# Shaping a minibinder against RNA pyrophosphohydrolase

The starting design is a 64-residue, three-helix minibinder aimed at RNA pyrophosphohydrolase from an Alphaproteobacteria bacterium. Its second helix lies across the target's strands and loops, flanked by the other two.

Target sequence: MSETAAELARRVAALQYRRNVGMMLLDPAGLVLVGHRVDTKADAWQMPQGGIDDGEEPEQALWRELKEEVGTDKATVLARARDWMPYDFPLDLQPGLWGGRFRGQTQMWFLLRFTGTDADLALDIHEREFTHTRWVRPEELPGLVVGFKRDTYRKVLQEFAPYLRGPSVNTD

Starting binder: MKYTKKERTQLIYSLVDKYQSPASFDTIEMLIDFGLNMNPKEFNEFIEFLDDVFKEQYLERLKQ

The binder's Asp33 pairs with the target's Lys149, and its Phe34 rests among the target's Phe89, Trp98 and Phe102. Every structure and outcome here is a computed prediction, not a measurement. Each step mutates the template, meaning the best binder so far.

## What comes of lysine 6 to arginine with asparagine 37 to tyrosine?

Predicted binding is unchanged, so the template stays. In helix 1, Arg6 adds a salt bridge to the target's Asp39. In helix 2, Tyr37 trades hydrogen bonds with the target's Asn20 and Gln105 for bonds with Gln46 and Glu129. Gains and losses may cancel.

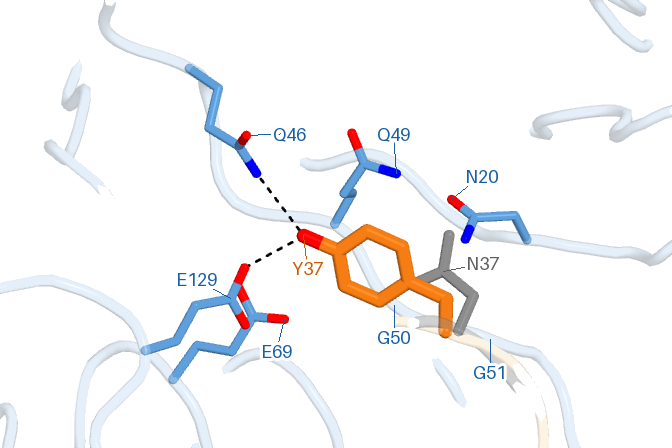
Asparagine 37 to tyrosine near the target's Asn20, Gln46 and Glu129, with the old side chain gray, the new orange and target residues blue. In every panel, a dashed line is a polar contact in that particular model; only those that persist from model to model count as bonds in the text.

## How do leucine 36 to tyrosine, glutamate 42 to asparagine and phenylalanine 49 to isoleucine fare?

Together they reduce predicted binding. Tyr36 reaches the target's Glu129, but in helix 3, neutral Asn42 forfeits salt bridges to the target's Arg18 and Arg101. The smaller Ile49 leaves the target's Gly96, Leu97 and Trp98. Any of the three could contribute.

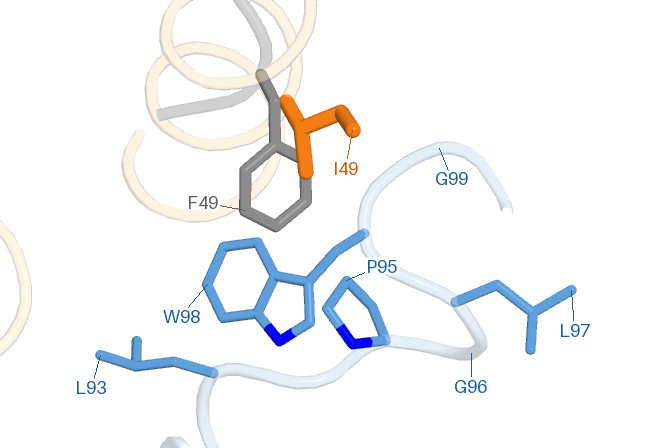
Phenylalanine 49 to isoleucine beside the target's Gly96, Leu97 and Trp98.

## What does methionine 38 to leucine do?

Predicted binding improves, and this becomes the template. In the loop after helix 2, Met38 lies against the target's Trp98, whereas Leu38 meets its Arg18. The shorter side chain may fit this corner more easily, though the contacts alone do not explain the gain.

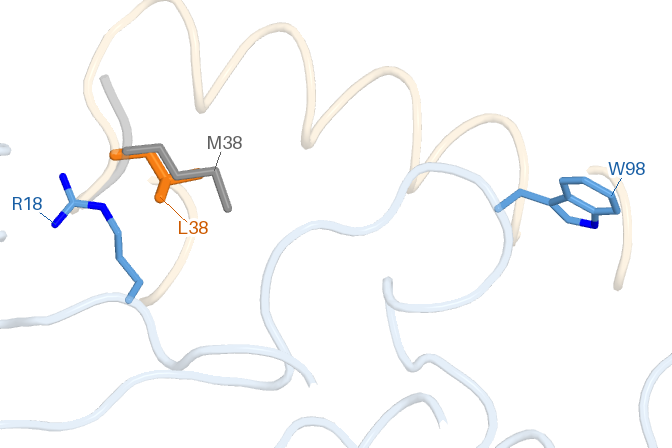
Methionine 38 to leucine with the target's Arg18 and Trp98.

## What about isoleucine 32 to valine, leucine 38 to glutamate and glutamate 56 to lysine?

This step reduces predicted binding. Glu38 leaves the target's Arg18 and hydrogen-bonds to its Trp98 backbone. Val32, like isoleucine, only grazes the target's Arg37, and position 56 has no lasting partner. The binder's Asp26 and Glu29 each lose a contact with the target's Phe148, which may matter, but no mutation is isolated.

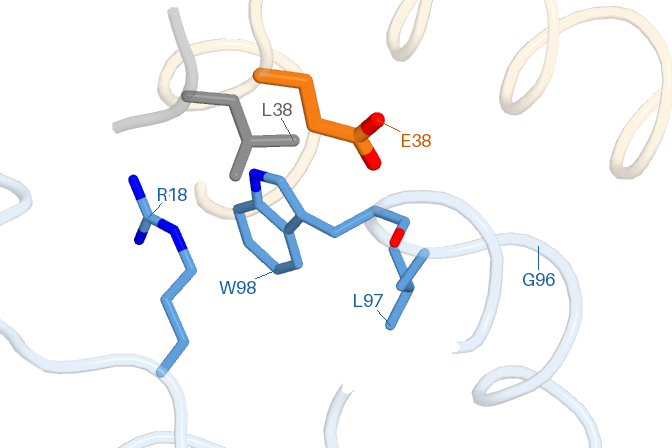
Leucine 38 to glutamate near the target's Arg18 and Trp98.

## How does leucine 36 to tyrosine fare alone?

Predicted binding is reduced. Tyr36, in helix 2, keeps leucine's contact with the target's Arg37 and adds its Glu129, while the binder's Lys5 stops packing against that glutamate. The larger ring may simply crowd out an existing partner.

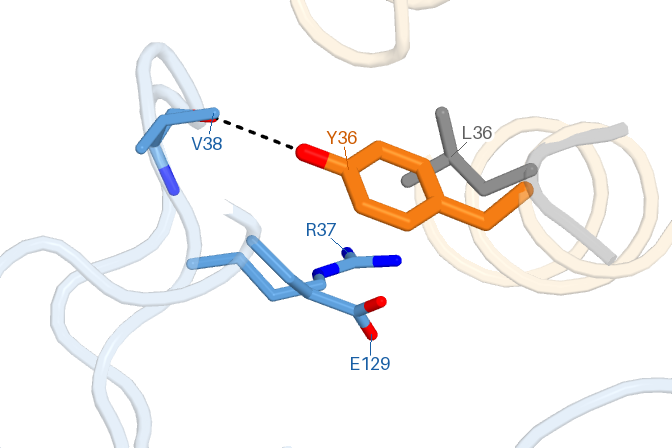
Leucine 36 to tyrosine beside the target's Arg37 and Glu129.

## What follows from isoleucine 32 to lysine with glutamate 45 to lysine?

Predicted binding is sharply reduced, and no reliable placement emerges. In the template, Ile32 brushes the target's Arg37 and Glu45 pairs with its Arg101. Both mutations would put positive charge near an arginine, so repulsion is plausible at either site.

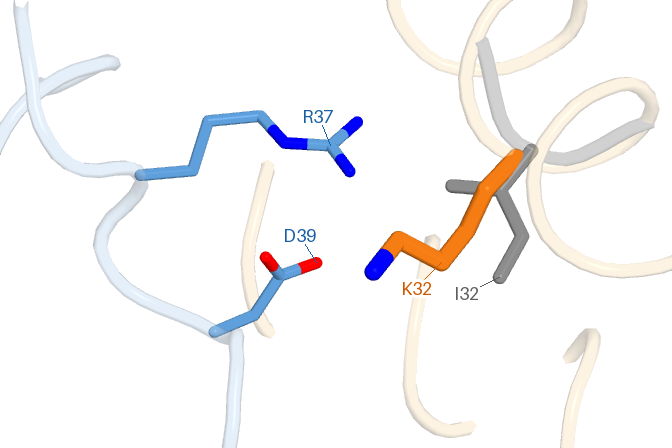
Isoleucine 32 to lysine with the target's Arg37 and Asp39.

## What happens with glutamate 42 to glutamine and glutamine 57 to aspartate?

The pair greatly reduces predicted binding, leaving the binder's position uncertain. Glutamine keeps Glu42's shape but lacks the charge for its salt bridge to the target's Arg18. Gln57 hydrogen-bonds to the backbone of the target's Asp92, where another aspartate might be repelled. Their effects cannot be separated here.

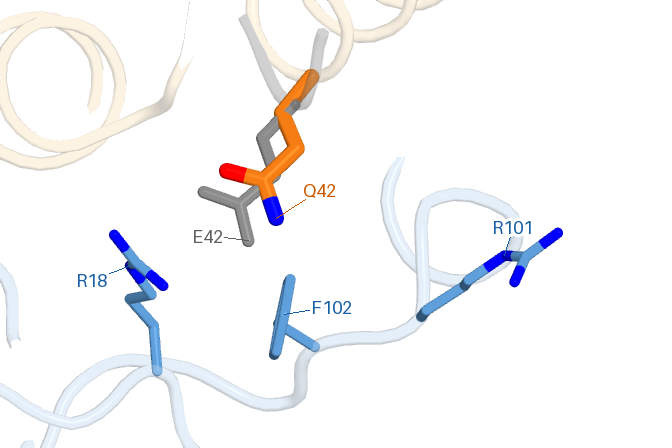
Glutamate 42 to glutamine near the target's Arg18, Arg101 and Phe102.

## Where do aspartate 33 to phenylalanine and asparagine 39 to histidine lead?

They lead to reduced predicted binding. Phe33 packs among the target's Gln49, Tyr87 and Lys149, but cannot make aspartate's hydrogen bonds and salt bridge to them. In the binder's loop, His39 gains a hydrogen bond to the target's Arg18. Filling a polar site with a nonpolar ring is the likelier cost.

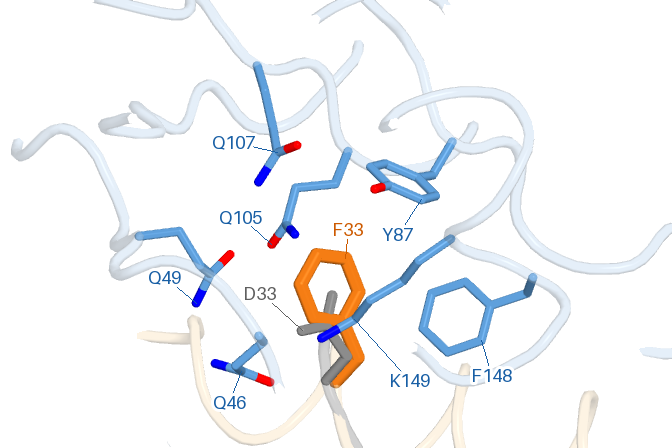
Aspartate 33 to phenylalanine among the target's Gln49, Tyr87, Phe148 and Lys149.

## What is the effect of phenylalanine 25 to glutamate, glutamate 56 to lysine and glutamine 57 to glutamate?

Predicted binding is essentially unchanged, and none is kept. Glu25 only skims the target's Ala42, where phenylalanine rests. Glu57 loses the hydrogen bond to the target's Asp92 backbone, and Lys56 finds no steady partner. These peripheral positions seem tolerant.

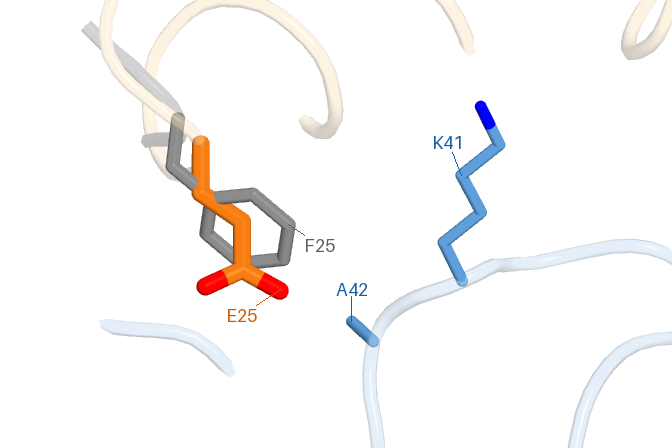
Phenylalanine 25 to glutamate beside the target's Lys41 and Ala42.

## What does glutamate 42 to arginine do?

It reduces predicted binding severely. Arg42 loses the salt bridge to the target's Arg18 and merely brushes its Phe102. The binder's Glu45 also parts from the target's Arg101. This single mutation suggests that the arginine-rich patch needs an acidic partner, consistent with the asparagine and glutamine variants.

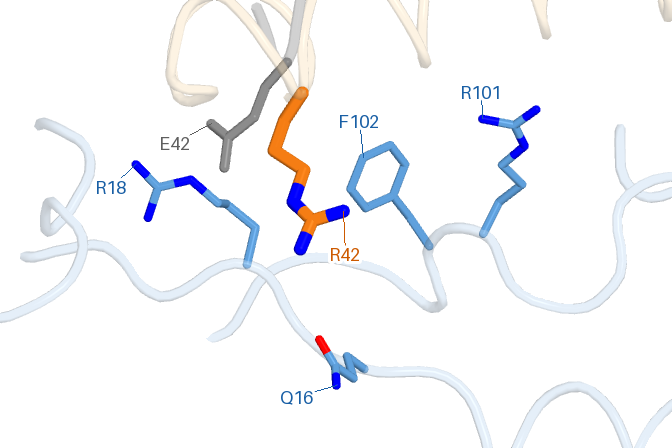
Glutamate 42 to arginine near the target's Arg18, Arg101 and Phe102.

## How does leucine 38 to glutamine compare?

Predicted binding holds about level, so leucine stays. Gln38 touches the target's Arg18 and Phe102 only lightly. Since a polar side chain does about as well, leucine's advantage over methionine is unlikely to come from hydrophobic packing alone.

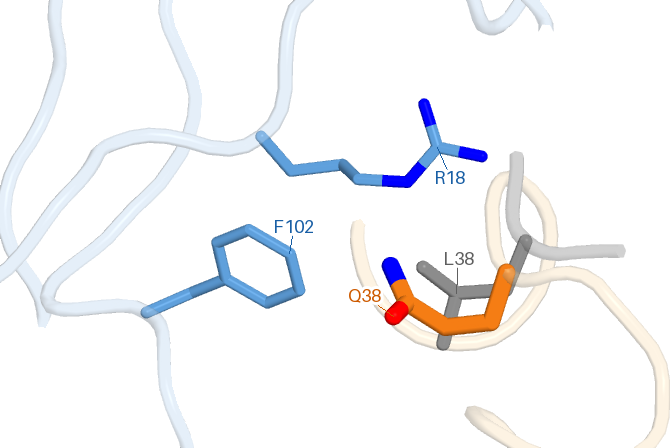
Leucine 38 to glutamine beside the target's Arg18 and Phe102.

## What results from glutamate 29 to arginine, isoleucine 32 to glutamate and glutamate 42 to serine?

A large reduction in predicted binding results, with no dependable arrangement of the complex. The template's Glu29 and Glu42 pair with the target's Arg37 and Arg18, respectively, and neither replacement can do so. Glu32, which would lie near the target's Arg37, does not rescue the combination.

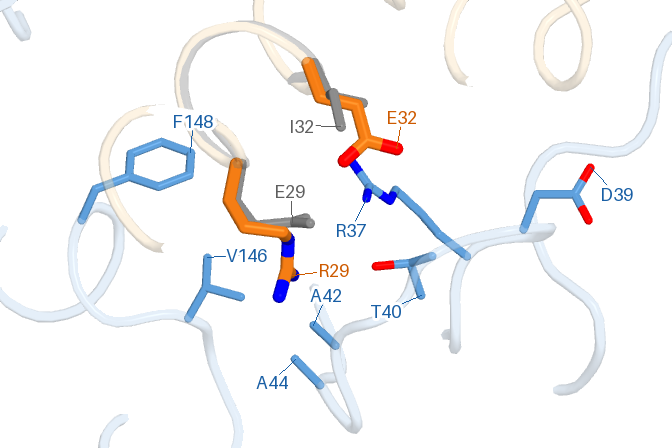
Glutamate 29 to arginine and isoleucine 32 to glutamate, laid onto the template's pose near the target's Arg37 and Phe148.

## What do alanine 23 to tyrosine and phenylalanine 46 to tyrosine bring?

Predicted binding is improved, and both enter the template. In the loop before helix 2, Ala23 has no steady contact, whereas Tyr23 hydrogen-bonds to the target's Asp92 and lies against its Leu93. In helix 3, Tyr46 exchanges a glancing touch on the target's Phe89 for packing against Trp98. Either ring may help by covering exposed nonpolar surface.

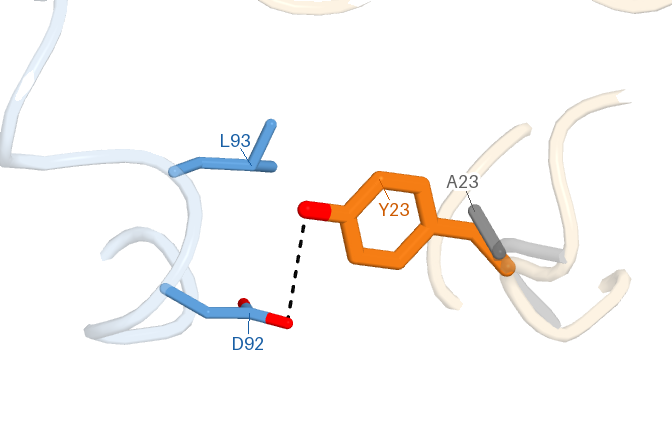
Alanine 23 to tyrosine beside the target's Asp92 and Leu93.

## What happens with phenylalanine 34 to methionine?

Predicted binding is reduced. Met34 retains much of the site in the middle of the interface and touches the target's Trp98, but loses its Phe102 and a backbone hydrogen bond to its Tyr87. A flexible chain probably fills this aromatic pocket less well than a flat ring.

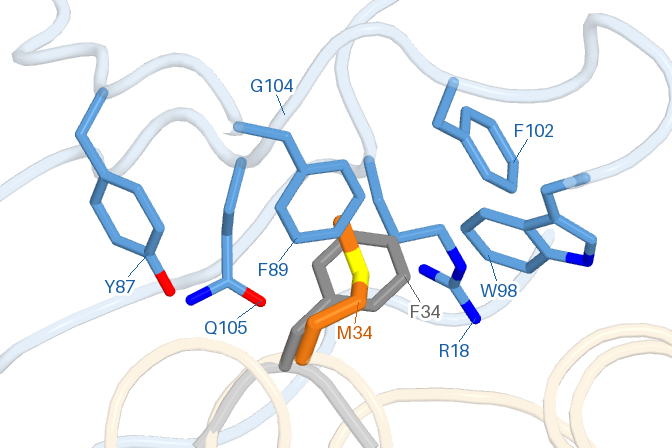
Phenylalanine 34 to methionine among the target's Tyr87, Phe89, Trp98 and Phe102.

## How does isoleucine 12 to valine combine with phenylalanine 34 to methionine?

Here predicted binding is greatly reduced. Met34 meets only the target's Phe89 and Leu97, and the binder's Tyr23 stops packing against the target's Asp92 and Leu93. Position 12, in helix 1, has no steady target contact with either side chain, so any added harm from valine is presumably indirect.

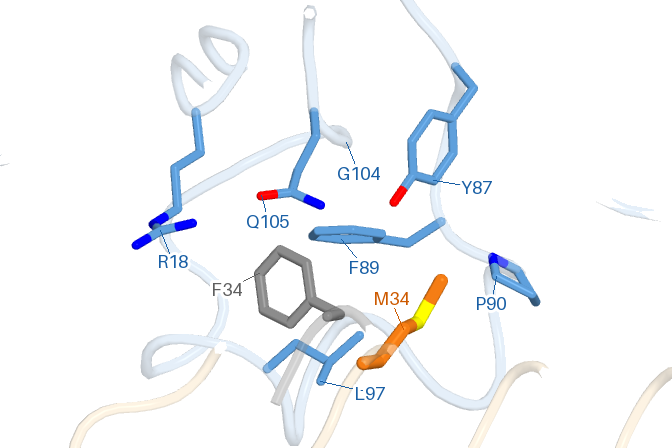
Phenylalanine 34 to methionine near the target's Phe89 and Leu97.

## What comes of lysine 6 to isoleucine, asparagine 37 to glycine and aspartate 51 to asparagine?

The trio improves predicted binding and becomes the template. Ile6 keeps the target's Asp39 and adds nonpolar contact with its Val38. Gly37 gives up hydrogen bonds to the target's Asn20 and Gln105, while position 51 has no steady contact before or after. Better packing or a freer turn after helix 2 might help, but neither is isolated.

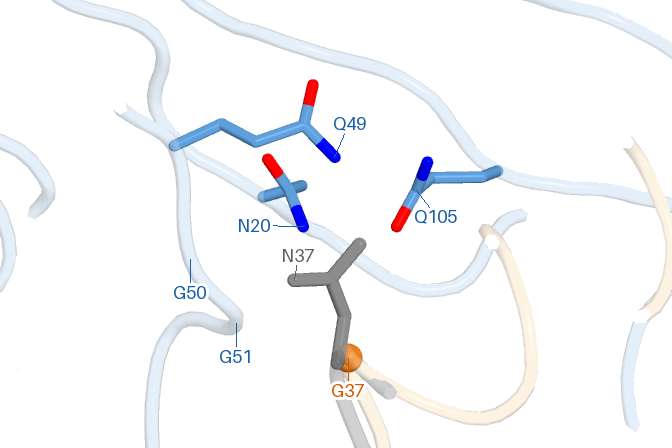
Asparagine 37 to glycine near the target's Asn20, Gly51 and Gln105.

## What does phenylalanine 34 to methionine do on this template?

It reduces predicted binding steeply. Met34 leaves the pocket for the target's Leu97 and Trp98, and the binder shifts, its Thr4 and Lys5 losing contacts with the target's glutamates. The ring appears to hold the whole binder in register.

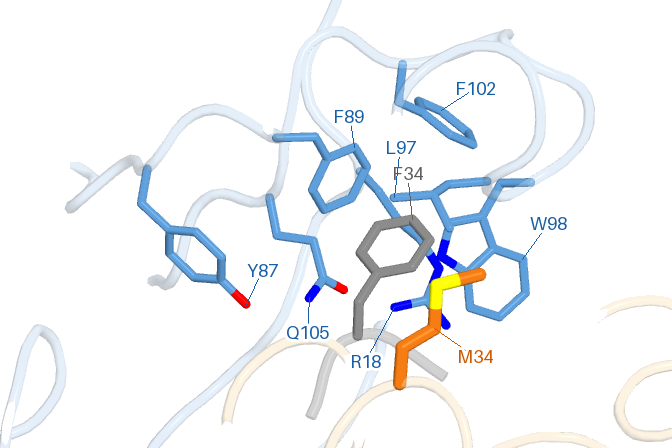
Phenylalanine 34 to methionine with the target's Phe89, Leu97, Trp98 and Phe102.

## The resulting design

The best design carries lysine 6 to isoleucine, alanine 23 to tyrosine, asparagine 37 to glycine, methionine 38 to leucine, phenylalanine 46 to tyrosine and aspartate 51 to asparagine. Its predicted binding is greatly improved over the start, and its interface is modelled with confidence.

Final binder: MKYTKIERTQLIYSLVDKYQSPYSFDTIEMLIDFGLGLNPKEFNEYIEFLNDVFKEQYLERLKQ

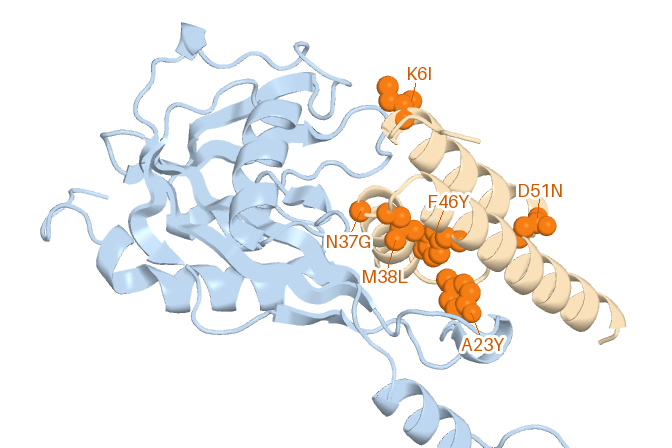
The final complex, with the target pale blue, the binder pale orange and side chains that differ from the start as orange spheres.

## What does this target want from a binder?

The predictions favor an aromatic anchor surrounded by acids. The clearest cases are the binder's Phe34, in the pocket lined by the target's Phe89 and Phe102, and its Glu42, facing the target's Arg18 and Arg101. With less direct evidence, they favor binder Asp33, Glu29 and Glu45 opposite the target's Lys149, Arg37 and Arg101, respectively.

Around this core, the binder does well with leucine at 36 and leucine or glutamine at 38. Tyrosines at 23 and 46 are favored as a pair, and Ile6, Gly37 and Asn51 as a group. The predictions argue against methionine at 34, tyrosine at 36, a nonpolar ring at 33, and removing or reversing the negative charges that face the target's arginines.